# Reshaping an antibody interface against a flavodoxin

The target was a flavodoxin from Actinomycetota, possibly a single domain of the protein. Flavodoxins are small electron carriers that use a flavin cofactor.

Target sequence: MTAVSALEVTSADVLGAAGYLLATPANLGYMSGALKHAFDTTYNDALNATRGRPYGVLVHGESDTEGALLGIRKIVAGLAWRAVAEPVSVIGSVEGRLDDCRELGAVVAASTLGY

The binder was an antibody Fv, with its heavy and light chains each numbered sequentially.

Starting design: VH: EVKLEESGGGLVQPGGSMKLSCAASGFTFSEAIIDWVRQSPEKGLEWVAEIDNEYRNYAIHYAESVKGRFTVSRDDSKSSVYLQMNSLRAEDTGIYYCSGNYGLYWGQGTLVTVSA VL: QVVLTQSPGIMSASPGEKVTITCSASSSVSPIYWFQQKPGTSPKLWIYSTSLLASGVPARFRGSGSGTSYSLTISRMEAEDAATYYCQQHTGSSGTFGGGTKLEIK

Folding the sequences together gives this model.
Amino acid sequence: MTAVSALEVTSADVLGAAGYLLATPANLGYMSGALKHAFDTTYNDALNATRGRPYGVLVHGESDTEGALLGIRKIVAGLAWRAVAEPVSVIGSVEGRLDDCRELGAVVAASTLGY
Amino acid sequence: EVKLEESGGGLVQPGGSMKLSCAASGFTFSEAIIDWVRQSPEKGLEWVAEIDNEYRNYAIHYAESVKGRFTVSRDDSKSSVYLQMNSLRAEDTGIYYCSGNYGLYWGQGTLVTVSA
Amino acid sequence: QVVLTQSPGIMSASPGEKVTITCSASSSVSPIYWFQQKPGTSPKLWIYSTSLLASGVPARFRGSGSGTSYSLTISRMEAEDAATYYCQQHTGSSGTFGGGTKLEIK
């Protein structure tokens, strides 16, 4: 499993991965500009080459994560990626939610091995 | 749970028409990508048509063998996709499946028999 | 229009044998999807994105290839692997299937 900053992710990173864990704050009612940039720069290369790959979503925000979740769902629906768990949406402190974050990562990883 | 269910198959004469339905549940309907795939002993699996999701602008595509004769449509109020088949030929005989999200999900199939 | 040609059309394998099924394309395609189908049932997605196993698919299966030449390999045949396998490409706005390979257990 490889962690890559959204500002540094490349099409080769997306094409080479068996699955994705998408982590973003909910900024101004949407996903981070960095994650949106990653999608914008890799989308066309991934569009027909990554269909069916598993993904999970982790969003953290102060009061509302729904705009970020919806924005991600629209993009990944266009990519035809497969959601393997409910998004982990954290409002406020992340400290009590670390086990949920780890479980999501484990479900995504298991899904890339055919489980 | 995603579920796809085909209906509308049966016996029809050459030159006739038939409309198949695919009822989808467990999708947000705007996210559904539905392909029609048919199967016969002679040809095996044969892709027929597709209607994409909202995020691909509901684009519709047809196999060359059915262009001009078959039409895919969508009814949001019933969460359903349809295949209108006109000018049917013997070679259109087969089991017709609806398939979701590029073969991730499949219905049980409905038999279409085109015979004089 | 891309044509996918599967070879062989029918084959038999004993338990424990290595099995290789090929899918040749008339022009370069990427990626290839594989489906397994048993009599009286709907097809199941088996291998997606050329080499990634679908959920529940045993690790003895492998997909590989690029360009015009792709294969599905079973490292050690088991009785439950007897089925028909179809390759598919879905490049751009069209999809096509190979003619299928019927794999039988000896």

The site on the target was rich in basic residues. It included a loop bearing R51, G52 and R53, a helix running through R73, K74, A77 and G78, and a following loop with A80 and R82. The heavy chain initially covered the helix, while both chains approached target R51.

All structures were predicted, and binding was judged by a model's score for the interface, with nothing measured. A script chose the changes, making each variant from the best design so far, called the incumbent.

## The contacts around the arginine loop

The first variant combined heavy R to E at position 56 with light P to A at position 31, Y to E at position 33 and A to E at position 54. It was far inferior to the starting design by the score. Heavy R56 had donated hydrogen bonds to the backbone of target L47 and G78, which glutamate cannot do. The model found no reliable placement for the variant, however, and no single change could be blamed.

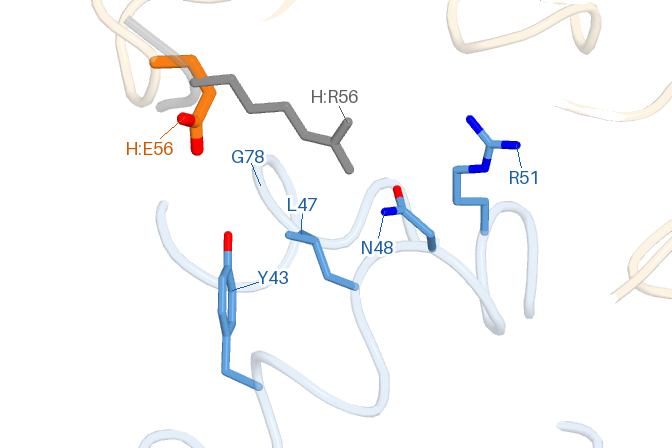
Heavy R to E at position 56, overlaid on the earlier pose near target L47, R51 and G78, with the old side chain gray, the new one orange and target residues blue. Each close-up shows one of several predicted models, with close polar atoms joined by dashes; the description keeps to bonds found in a majority of the models.

Changing light H to D at position 90 gave an inferior score. The histidine had hydrogen-bonded to target R51, and with aspartate the binding arrangement became uncertain. An acid beside an arginine looks attractive, but a shorter side chain may not reach its partner at a useful angle.

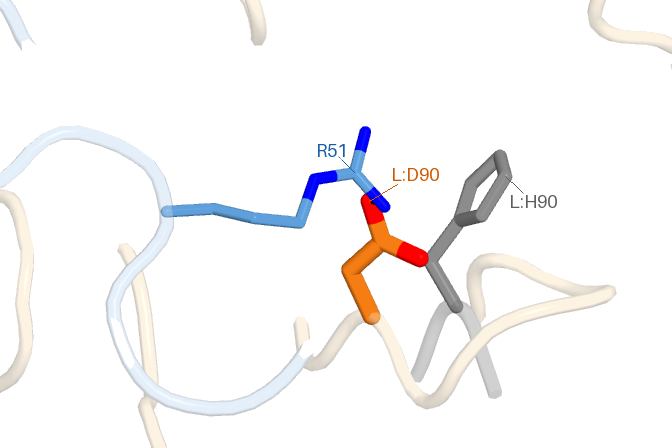
Light H to D at position 90, with target R51.

Heavy Y to F at position 55 came next, with light S to R at position 49 and S to V at position 55. The score rated this variant far inferior, and its pose was unreliable. Heavy Y55 had rested against target K74 and A77, and light S49 had hydrogen-bonded to target R53. Placing another arginine beside that basic loop may have caused repulsion, although this change was not isolated.

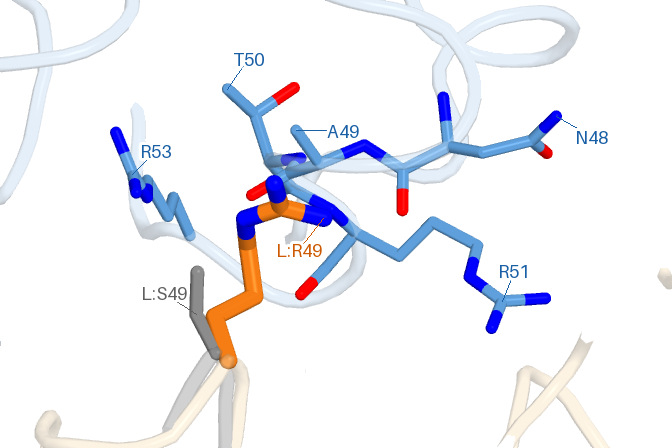
Light S to R at position 49, overlaid on the earlier pose near target N48, R51 and R53.

Replacing heavy Y with E at position 102 proved superior by the score. Like the tyrosine, the glutamate lay against target R51 and A80, but it also formed a salt bridge with R51. Elsewhere, the backbone of heavy Y55 gained a hydrogen bond to target Y43. Adding a complementary charge while keeping the packing plausibly explained the gain, and this variant became the incumbent.

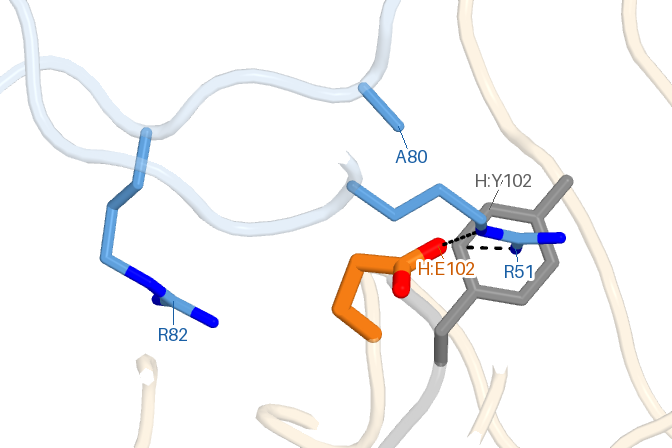
Heavy Y to E at position 102, among target R51, A80 and R82.

## The helix edge and the third CDR loops

The next variant joined heavy T to Y at position 28 and E to Y at position 31 with light S to W at position 51 and G to S at position 92. It scored as inferior to the incumbent. Heavy Y28 reached target A83 and E86, and light W51 touched target G16. However, heavy Y31 offered target R73 a hydrogen bond in place of a salt bridge, and light position 92 lost its backbone bond to target N48. The pose also shifted, separating heavy R56 from target L47. The new peripheral contacts apparently did not repay these losses.

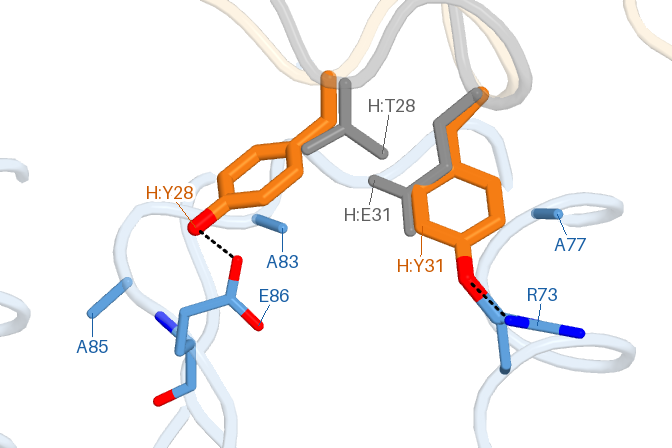
Heavy E to Y at position 31 and T to Y at position 28, with the old binder overlaid on the new pose near target R73, A77 and E86.

Heavy E to Y at position 102, combined with light H to D at position 90, T to S at position 91 and G to S at position 92, was far inferior by the score. The changes removed the glutamate that paired with target R51 and altered a light-chain loop that had bonded to target R51 and N48. Disturbing both together may explain why no dependable complex emerged.

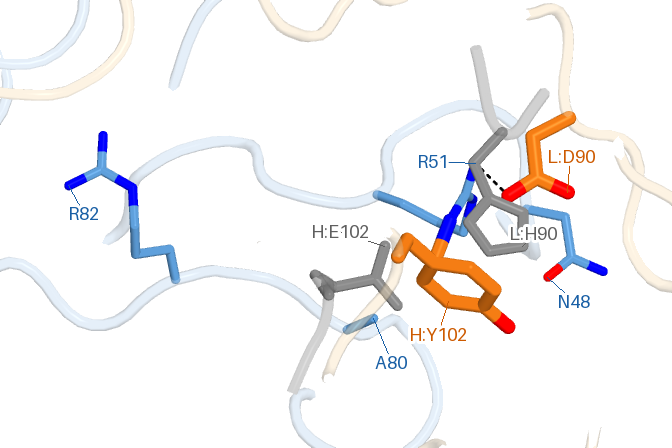
Heavy E to Y at position 102 and light H to D at position 90, near target N48, R51, A80 and R82.

Another variant carried heavy I to M at position 34 and E to L at position 102, plus light A to V at position 54. Its score was superior, making it the incumbent. Heavy L102 gave up the salt bridge but still lay against target R51, whose hydrocarbon stem can accommodate a nonpolar neighbor. The other two positions made no lasting target contact, while light S30, P31 and Y33 gained contacts with target G52 and R53. The loop may have fitted more closely, though credit could not be assigned. A charge at heavy 102 was evidently dispensable.

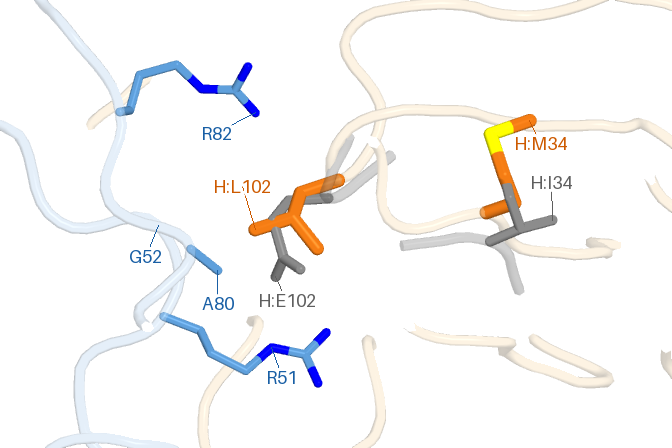
Heavy E to L at position 102 and I to M at position 34, with target R51, G52, A80 and R82.

Heavy L to Y at position 102 was then tried with light S to N at position 30, H to D at position 90 and T to S at position 91. The result was far inferior by the score. Heavy L102 and light H90 had both pressed against target R51, and the backbone of light S30 had bonded to target R53. Replacing two neighbors of R51 together may have spoiled its fit, but the predicted pose was too uncertain to tell.

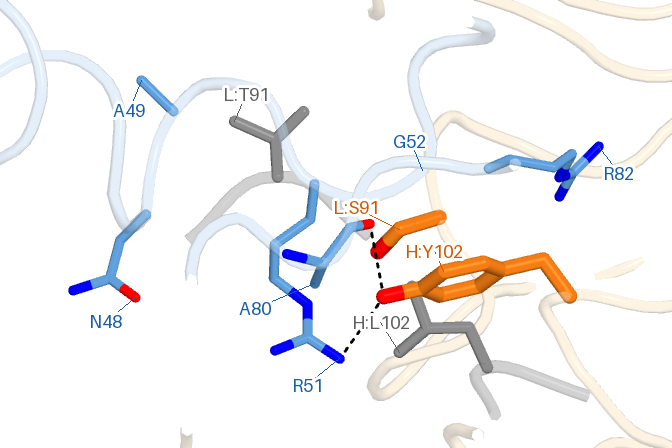
Heavy L to Y at position 102 and light T to S at position 91, near target N48, R51, A80 and R82.

A far inferior score also followed heavy L to F at position 102, made with light Y to H at position 33, S to G at position 49 and S to R at position 94. The phenylalanine touched target R51, G52 and A80, more partners than leucine had. Yet light H33 lost the tyrosine's hydrogen bonds to target G52 and R82, light G49 only grazed target P54, and light R94 brought positive charge near target R51. Broader packing at one position did not ensure a better interface.

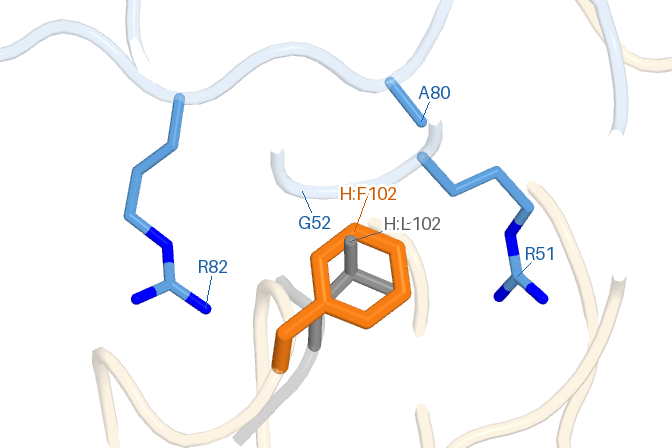
Heavy L to F at position 102, among target R51, G52, A80 and R82.

## Heavy CDR2 and the end of the helix

On its own, heavy R to I at position 56 was far inferior by the score. The arginine had packed against target L47 and G78, hydrogen-bonded to both their backbones, and bonded to target N48. Isoleucine has no side-chain donors, and the model could no longer place the antibody with confidence.

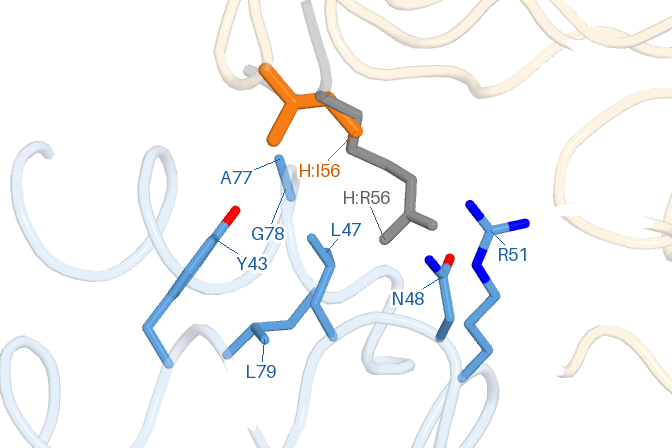
Heavy R to I at position 56, near target L47, N48, R51 and G78.

The more conservative heavy R to K at position 56 likewise scored as far inferior, with no trustworthy pose. Lysine kept the charge but lacked the flat guanidinium group that can donate hydrogen bonds to several separated acceptors. That geometry probably mattered more than charge, and seemed worth the cost of lying close to the like-charged target R51.

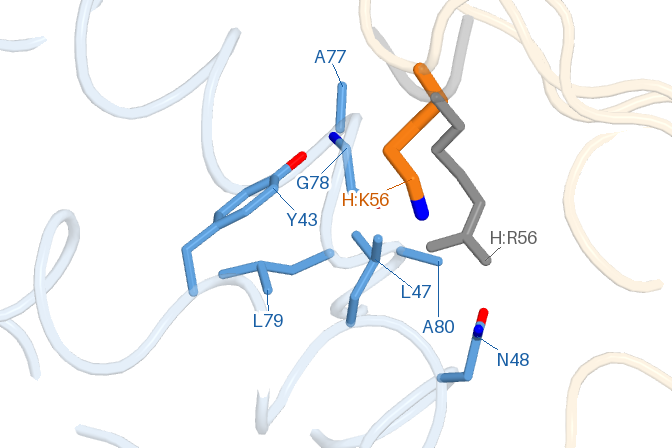
Heavy R to K at position 56, overlaid on the earlier pose near target L47, N48 and G78.

## The light chain and heavy CDR3

Heavy N to D at position 101 was combined with light Y to F at position 48, S to Q at position 49 and H to D at position 90. This variant was superior by the score and became the incumbent. Heavy D101 and light F48 preserved existing contacts with target R82. The longer light Q49 bonded to the backbone of target R51 and lay along G52 and R53, while light L52 gained packing against target P54 and T112. Light D90 now formed a salt bridge with target R51. Since that aspartate had been inferior alone in the starting design, its value probably depended on its neighbors.

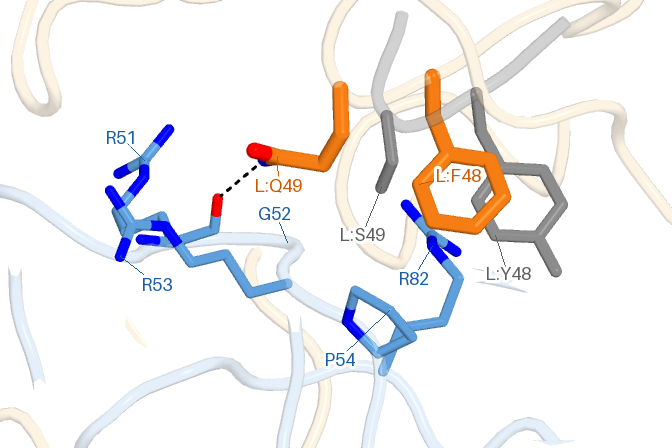
Light S to Q at position 49 and Y to F at position 48, with the old binder overlaid on the new pose near target R51, G52, R53 and R82.

The following variant had heavy D to Y at position 52 and D to N at position 101, with light T to P at position 91 and G to V at position 92. The score judged it far inferior, and its placement was doubtful. Two acids were removed opposite a basic surface, including heavy D52 near target R51. Proline and valine also restrict backbone shape, and may have distorted the loop from which light G92 had bonded to R51.

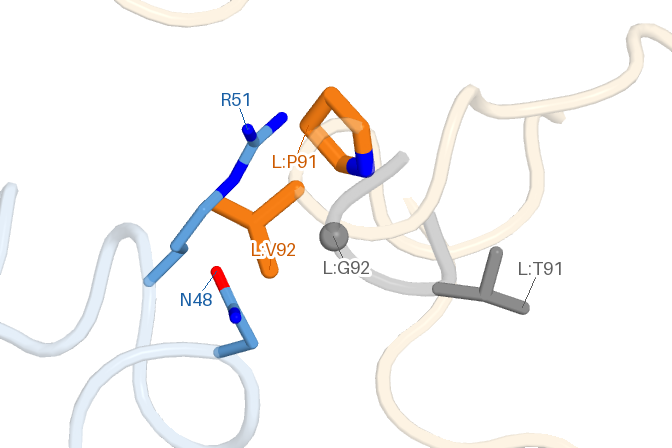
Light G to V at position 92 and T to P at position 91, overlaid on the earlier pose near target N48 and R51.

Light G to S at position 92, made alone, left the score essentially unchanged, and the incumbent was retained. The backbone hydrogen bond to target R51 disappeared without replacement, suggesting that it had contributed little.

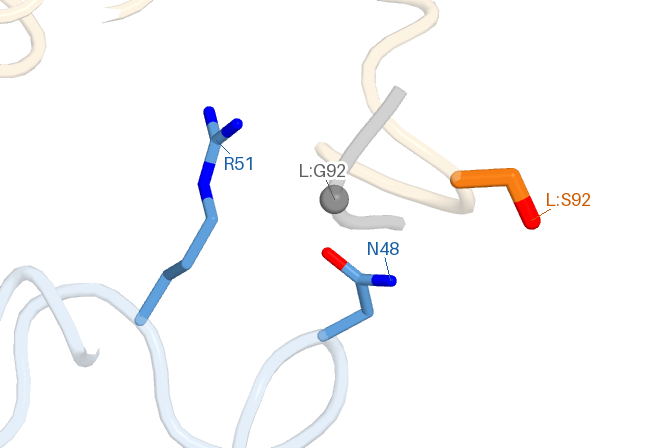
Light G to S at position 92 as a single change, with target N48 and R51.

Heavy G to Y at position 103 and L to M at position 104, together with light Y to V at position 33 and G to S at position 92, yielded a superior score and a new incumbent. Heavy M104 settled against target R82, which leucine had only brushed, and heavy R56 gained contact with target A80. Heavy Y103 and light S92 touched the target lightly, and light V33 made no sustained contact. The flexible methionine may have suited the arginine's stem, or the two antibody chains may have repacked; the variant did not separate these possibilities.

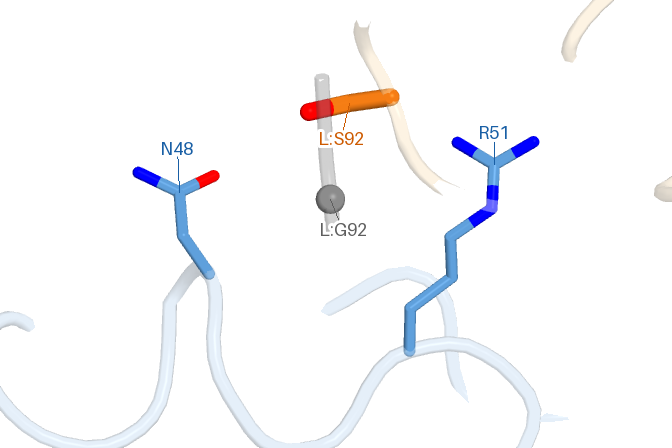
Light G to S at position 92 in the combined variant, with target N48 and R51.

## The second CDR loops and light CDR1

Heavy R to I at position 56, now with light S to N at position 30 and L to V at position 52, was far inferior by the score. The isoleucine packed against target L47 and G78 but could not replace the arginine's hydrogen bonds to N48 and G78. The shorter light V52 kept contact with target S111 while losing P54 and T112. Light position 30 stayed clear of the target.

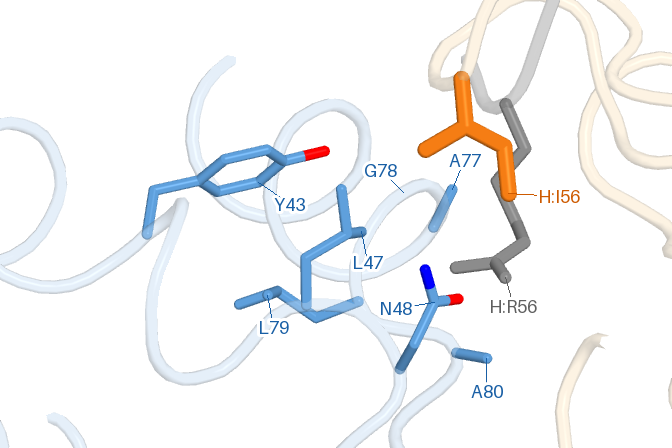
Heavy R to I at position 56, near target L47, N48, G78 and A80.

By itself, light S to N at position 30 scored level with the incumbent and was not adopted. Neither side chain engaged the target steadily. This suggested that the preceding loss arose at heavy 56, light 52 or both.

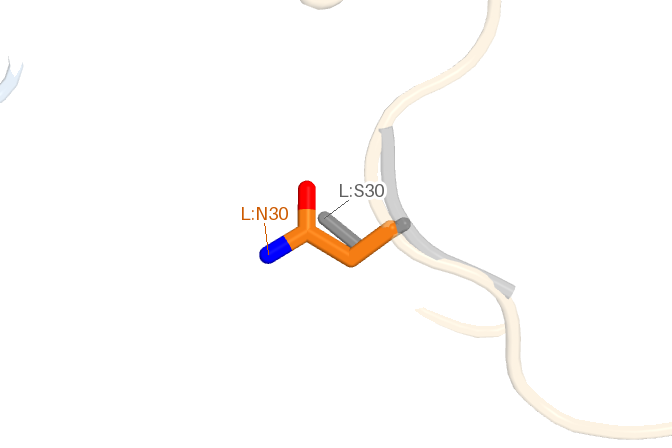
Light S to N at position 30, with no target residue close enough to be drawn.

## The complete interface

The best design was the variant that introduced heavy Y103 and M104. It was far superior to the start by the score, and its interface was confidently predicted.

Final design: VH: EVKLEESGGGLVQPGGSMKLSCAASGFTFSEAIMDWVRQSPEKGLEWVAEIDNEYRNYAIHYAESVKGRFTVSRDDSKSSVYLQMNSLRAEDTGIYYCSGDLYMYWGQGTLVTVSA VL: QVVLTQSPGIMSASPGEKVTITCSASSSVSPIVWFQQKPGTSPKLWIFQTSLLVSGVPARFRGSGSGTSYSLTISRMEAEDAATYYCQQDTSSSGTFGGGTKLEIK

It carried heavy M34, D101, L102, Y103 and M104, and light V33, F48, Q49, V54, D90 and S92.

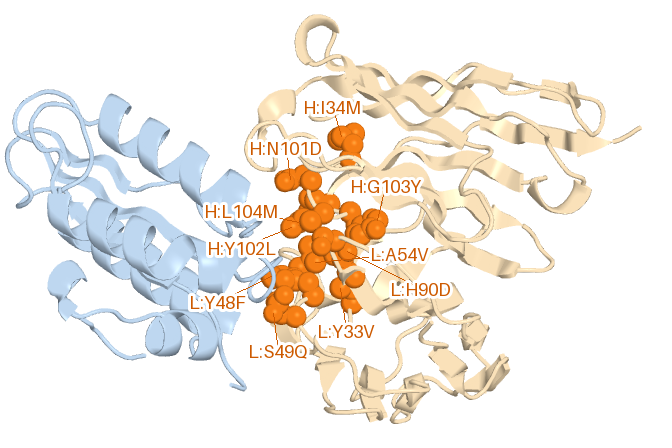
The final complex, with the target pale blue, the binder pale orange and side chains that differed from the start as orange spheres.

The predictions favored surrounding target R51 with both acids and packing groups. Heavy E50 and light D90 supplied salt bridges, heavy L102 supplied nonpolar contact, and light Q49 bonded to its backbone. Target R82 took hydrophobic neighbors in heavy M104 and light F48, while light L52 spanned target P54, S111 and T112. Along the helix, the favored design kept an acid at heavy 31 for target R73, an asparagine at heavy 53 for the A77 backbone, and an aromatic ring at heavy 55 against K74 and A77. Most of these preferences rested on grouped changes or retained contacts.

The clearest predicted requirement was arginine at heavy 56, bonding to target N48 and the G78 backbone, where neither lysine nor isoleucine could substitute. Light positions 30 and 92 tolerated small polar residues. The predictions argued against replacing heavy R56 and, less directly, against adding arginines beside the target's basic loop, stiffening light CDR3, or trading established polar contacts for bulky residues at the rim.